# A minibinder against UPF0751 protein DSY4013

The target was UPF0751 protein DSY4013 from Desulfitobacterium hafniense.

Target sequence: MRIAIVGGQNHNQETYGKLLGKTGRVEIHFYDGIPKKHNKRNLEKLIKDVDLVIVILGACSHASMWDTKKAAKKCHKEVLFSRGIGISSIVKQIAGKLAYTA

Starting binder sequence: SLRHMSAEALFSRASAIINRMASEGAVSERRADRIINRAANIYMDYDEVDHRLREAGGRDPDLAREAERLYRELLRFVQTLSREAERLLREANQ

Co-folded model of the target and the binder:
Amino acid sequence: MRIAIVGGQNHNQETYGKLLGKTGRVEIHFYDGIPKKHNKRNLEKLIKDVDLVIVILGACSHASMWDTKKAAKKCHKEVLFSRGIGISSIVKQIAGKLAYTA
Amino acid sequence: SLRHMSAEALFSRASAIINRMASEGAVSERRADRIINRAANIYMDYDEVDHRLREAGGRDPDLAREAERLYRELLRFVQTLSREAERLLREANQ
């Protein structure tokens, strides 16, 4: 499963990989959620290549959240909004998604 | 009174309620994720329409109507959530 994480500036693949452990094959791609002139193009390219998009509420600009929601809808991708900003909270949500789809 | 709260405050209230229900075992983690996603989608739609209305100087009647509709939807959602949470949290603490 390929996952885009939008927001959360201290998040990285190594940390998510350690916390997800043996739960499944997960490839995580990061987008920092900072508004920039070229964000929409980069965001659409990222979202096209993933199965799930996770938006970190409280660690993502409002404009980036809107753009993510629109791009995901355009690309027919599921969006999951985080219940917290911490990595362990988001890993729990990912693990729940993997268990349900298995 | 919930009806005097901003949309941001309403969403923050919903988020706090949902997280408390999950932490106290009143709802499953999966159900909490579904509920937060519904609240977040309404709030984000409102937030975008409200931003566009501000860009139009508050003078776009279609955007104003849509913002009002979305605000009312969020308000009803939080009101319903608050009542259901009160019941479920009481049951979980028995």

All structures and outcomes described here were computed predictions, and none was measured by experiment.

## The contacts at target K69 and K70

The starting binder served as the first template, the best sequence so far on which new mutations were made. The first design introduced N41D, M44Y and E48Y into helix 2. Binder N41 had touched target K69, M44 had rested against M65, K69 and F81, and E48 had met W66 while forming a salt bridge with K70.

Next to the template, this variant was predicted to bind about equally well. D41 paired with target K69 and Y44 reached L57, but Y48 gave up the K70 salt bridge. Gains and losses may have cancelled, and the template was retained.

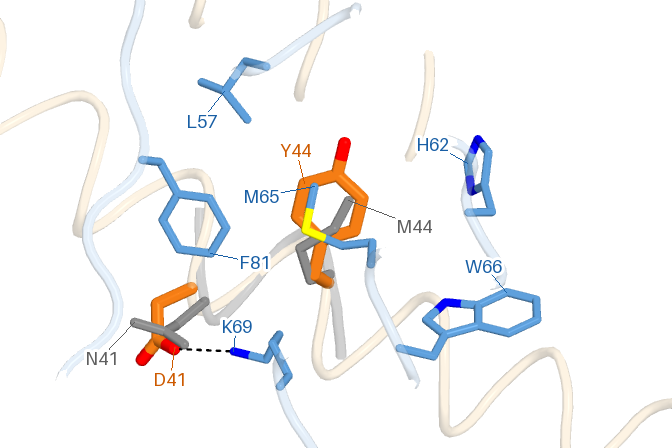
Binder M44Y and N41D are shown near target M65, K69 and F81, with old side chains gray, new ones orange and target residues blue. Throughout, dashed lines are the polar contacts of just the one model drawn; the text follows the consensus of the predictions, so the two can differ.

## Around target R83

The second design combined S12R in helix 1 with E29D and R34A in helix 2. Of the original residues, only E29 had engaged the target steadily, pairing with R83 and lying against K92. Following these mutations, predicted binding was reduced, and they were dropped. D29 kept the salt bridge but left K92, while R12 and A34 made no lasting contact. Hydrogen bonds to target R83 and Q93 disappeared elsewhere, which may have contributed.

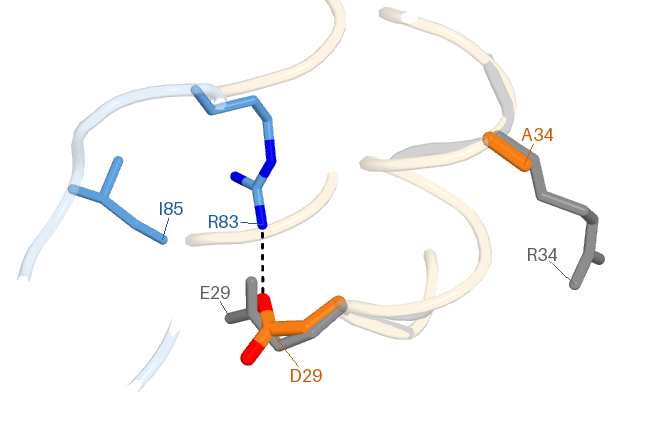
Binder E29D and R34A appear with target R83 and I85, the old binder superimposed on the new pose.

The third design carried S12A and N19D, both in helix 1. S12 had lacked a stable partner, whereas N19 had hydrogen-bonded to the backbone of target R83. Judged against the template, the pair conferred diminished binding in the model and was set aside. D19 formed a salt bridge with R83 and A12 remained unengaged, but binder N37 lost its bond to the backbone of target V79. The effects of the two mutations could not be separated.

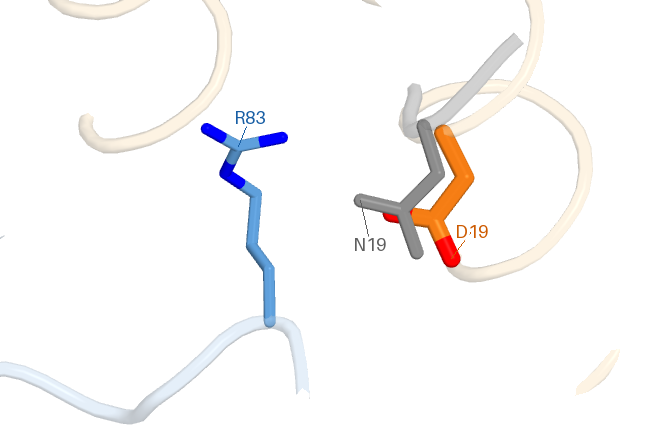
Binder N19D is shown beside target R83.

## The target strand from V79 to F81 and its neighbours

The fourth design joined A22E in helix 1 to N37Q in helix 2. A22 had only grazed target R83, while N37 had touched L80 and hydrogen-bonded to the backbone of V79 and F81. Predicted affinity stood far below that of the template, which stayed in place. No reliable binding arrangement emerged, so there were no contacts to explain the drop.

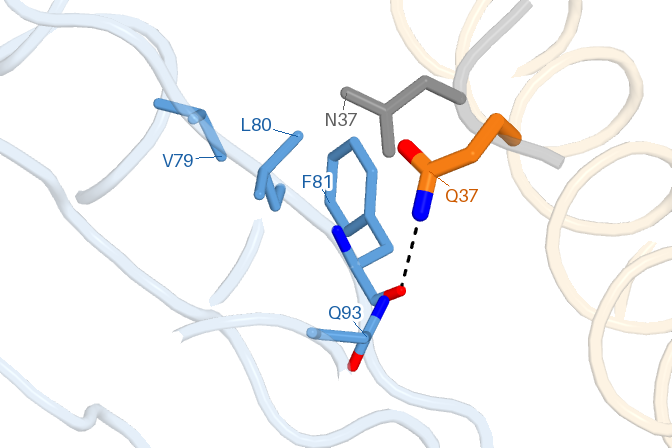
Binder N37Q is shown with target V79, L80, F81 and Q93.

The fifth design put A22E together with M44V and A56R in helix 2. A22 had been at the fringe of target R83, M44 had covered M65, K69 and F81, and A56 had made no persistent contact. Swapping in these residues left a slightly stronger predicted binder, which became the template.

E22 formed a salt bridge with target R83 as binder E29 lost its own. V44 sat against target M65, W66 and F81, and R56 found no regular partner. The relocated charge pair or the compact hydrophobic valine may have helped, but neither was tested alone.

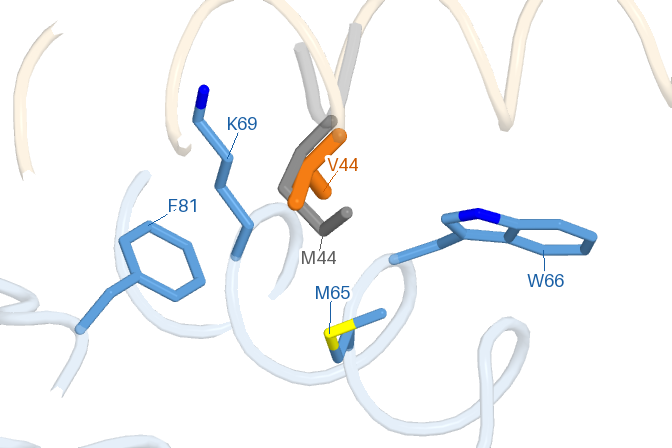
Binder M44V is shown among target M65, W66, K69 and F81.

The sixth design made N37Q alone. In this template, N37 had touched target L80 and F81 and bonded to the F81 backbone. On assessment, the variant was predicted to perform like the template, and it was not kept. Q37 preserved the L80 contact and the backbone bond, suggesting that the longer amide could do much the same job.

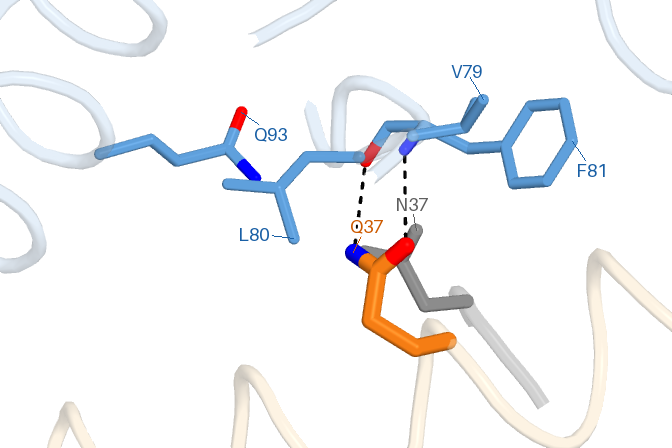
Binder N37Q appears beside target Q93 and the strand residues V79, L80 and F81.

The seventh design combined N19D with I36Y in helix 2. Both old residues had met target R83, N19 through a hydrogen bond and I36 through packing. Next to the template, this variant was predicted to bind better, and both mutations were carried forward.

D19 made a salt bridge with R83, while Y36 spread across target L57, F81, S82 and R83. The broad aromatic ring plausibly covered this surface more fully than isoleucine. N19D had also appeared in a weaker design, which hinted at a role for the tyrosine without isolating it.

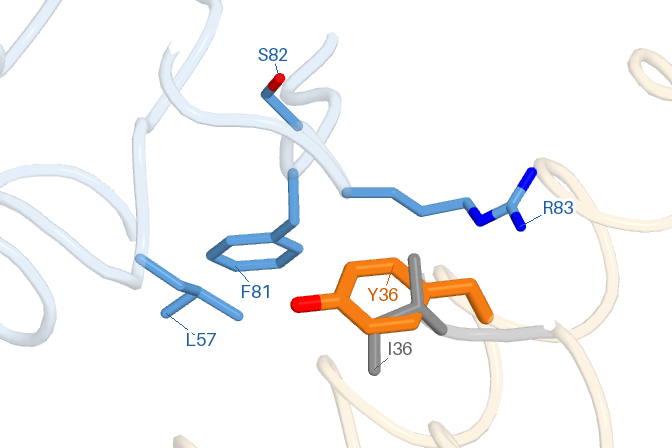
Binder I36Y is shown with target L57, F81, S82 and R83.

## Target R83, K92 and Y100

The eighth design, E22W, replaced a glutamate that had paired with target R83. Following this mutation, modelled binding was reduced, so E22 stayed. The tryptophan found no stable contact, and binder D33 also lost its salt bridge to R83. The positively charged arginine apparently favored an acidic neighbour over a bulky neutral ring.

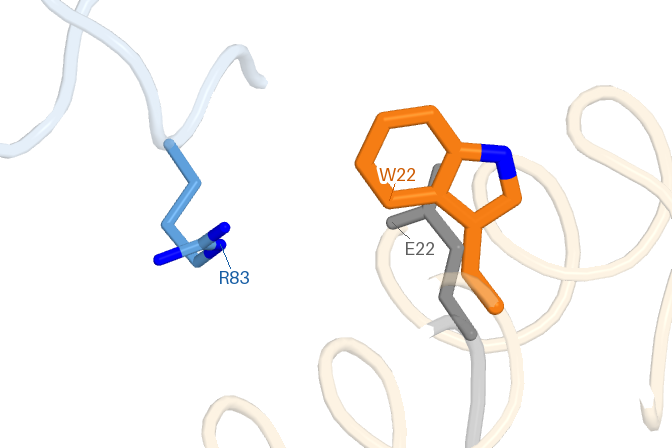
Binder E22W is shown with target R83.

The ninth design paired A7G in helix 1 with E29D. A7 had had no consistent partner, and E29 had leaned on target K92. Judged against the template, the pair conferred essentially no change in predicted binding and was not adopted. G7 stayed unengaged, while D29 made a salt bridge with K92. Such a pair may add little where water competes for both charges.

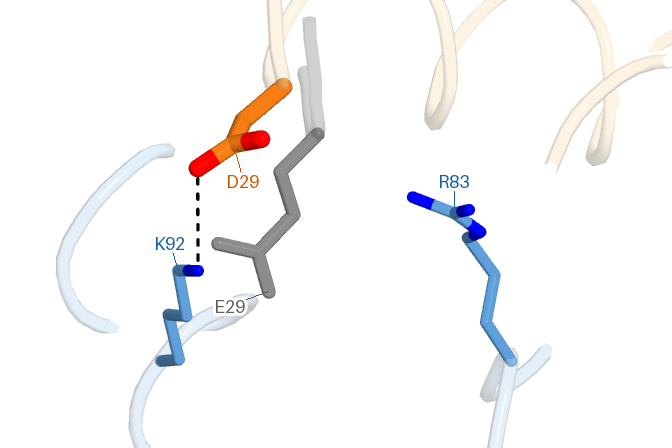
Binder E29D is shown with target R83 and K92.

The tenth design, R30Q, altered a helix 2 arginine that had lain against target Y100. Computed affinity stood about level with that of the template, which was retained. Q30 made no lasting contact, suggesting that the Y100 interaction contributed little.

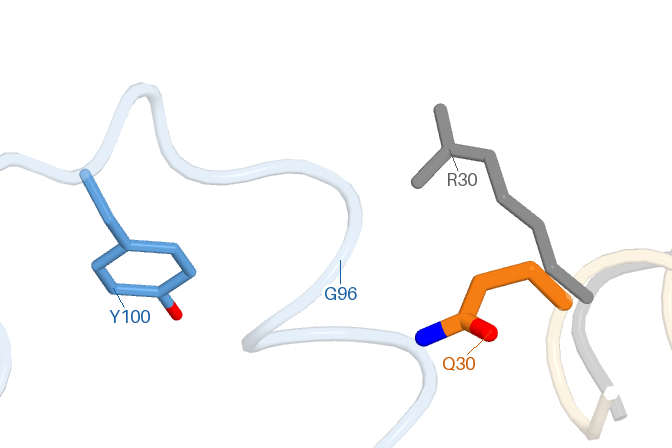
Binder R30Q is shown near target G96 and Y100.

The eleventh design, R30D, reversed the charge of that same neighbour of target Y100. Swapping in aspartate left a binder expected to be about equally good, and the template again stood. D30 likewise had no steady partner. With positive, neutral and negative side chains faring alike, the position appeared permissive.

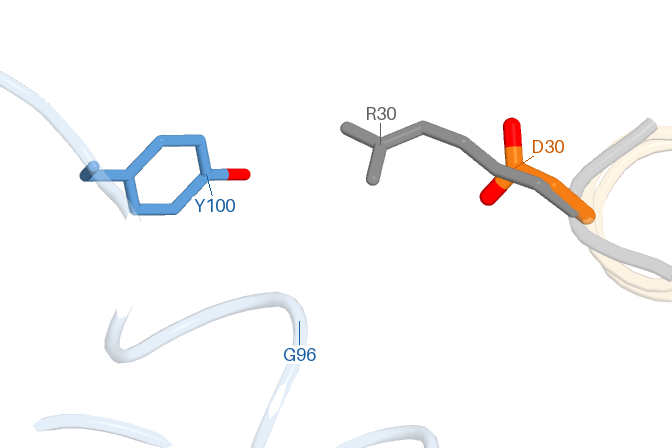
Binder R30D is shown near target G96 and Y100.

## Target F81 and the helix bearing M65

The twelfth design made N37Q on the template that now held D19 and Y36. N37 had again touched target L80 and F81 and bonded to the F81 backbone. On assessment, the variant was predicted to outperform the template, and it took its place.

Q37 kept the L80 contact and the backbone bond, just as in the sixth design, while binder Y36 lost touch with target L57. These contacts did not explain the gain. The value of glutamine evidently depended on the surrounding sequence, since this design contained both mutations of the much weaker fourth design.

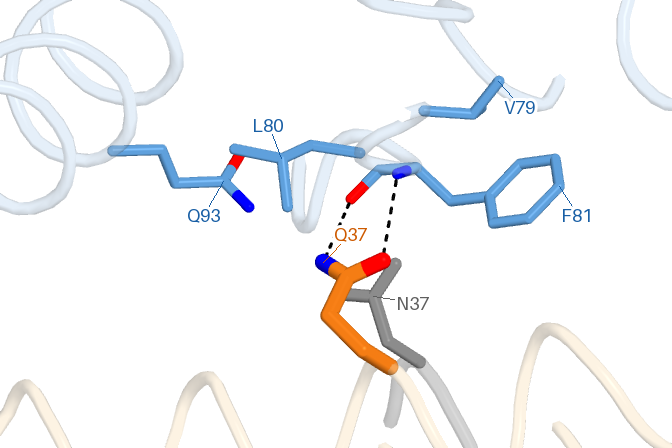
Binder N37Q is drawn alongside target V79, L80, F81 and Q93.

The thirteenth design introduced A40I, Y43I and V44W into helix 2. A40 had rested on target F81, Y43 had brushed H62, and V44 had contacted M65 and F81. Next to the template, the variant was predicted to bind far worse and was discarded. It could not be placed on the target with confidence. Enlarging two residues that faced F81 may have crowded the interface, although the loss of Y43 could also have mattered.

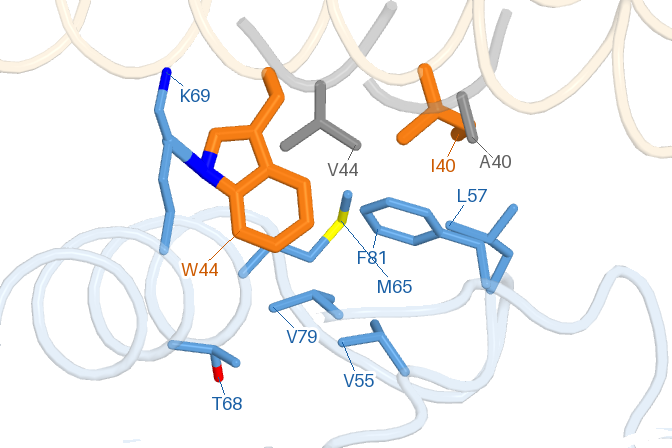
Binder V44W and A40I are shown with target residues including L57, M65, K69 and F81.

The fourteenth design combined N41F, V44W and R52Q in the same helix. N41 had hydrogen-bonded to target K69 and touched F81, V44 had met M65 and F81, and R52 had sat near the like charge of K70. Following these mutations, predicted binding was reduced, and the template was kept.

W44 contacted target M65, T68, K69, V79 and F81 and bonded to the M65 backbone, while Q52 had no stable partner. F41 still touched F81 but lost the bonds to K69, and binder Y36 lost its bond to the backbone of target S82. These polar losses may have outweighed the wider packing.

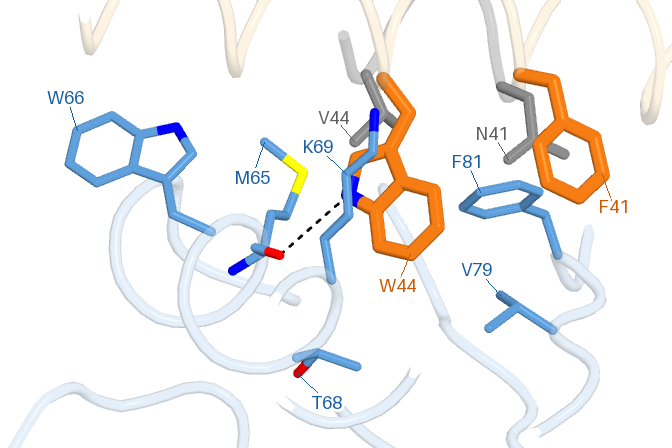
Binder V44W and N41F are shown with target M65, W66, T68, K69, V79 and F81.

## The interface as a whole

The best design overall was the twelfth, carrying N19D, A22E, I36Y, N37Q, M44V and A56R. It was predicted to bind far better than the starting binder, through a confidently modelled interface.

Final binder sequence: SLRHMSAEALFSRASAIIDRMESEGAVSERRADRIYQRAANIYVDYDEVDHRLRERGGRDPDLAREAERLYRELLRFVQTLSREAERLLREANQ

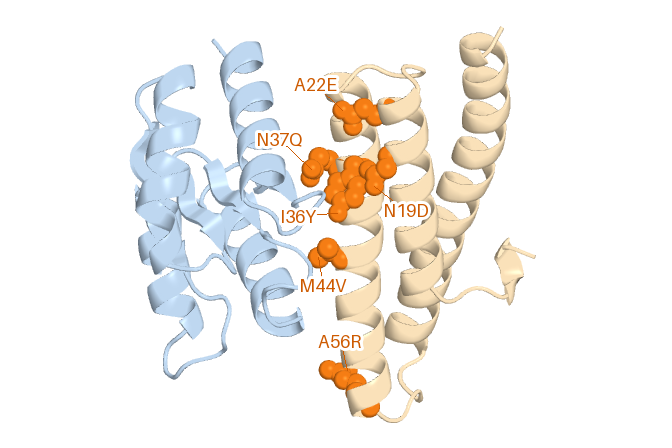
The whole final complex is shown with the target pale blue, the binder pale orange and side chains that differ from the start as orange spheres.

The predictions favored a binder with acidic residues at 19 and 22 facing target R83, tyrosine at 36 across F81 to R83, and an amide at 37 bonding to the F81 backbone, preferably glutamine in the final setting. Compact hydrophobic residues at 40 and 44 met target F81, and polar N41 and acidic D45 engaged K69. Binder D47, E48 and H51 covered target H62, W66 and K70, although their individual contributions were not tested. Position 30 tolerated either charge.

The predictions disfavored tryptophan at 22 and the combinations that put tryptophan at 44 alongside a larger hydrophobic residue at 40 or 41.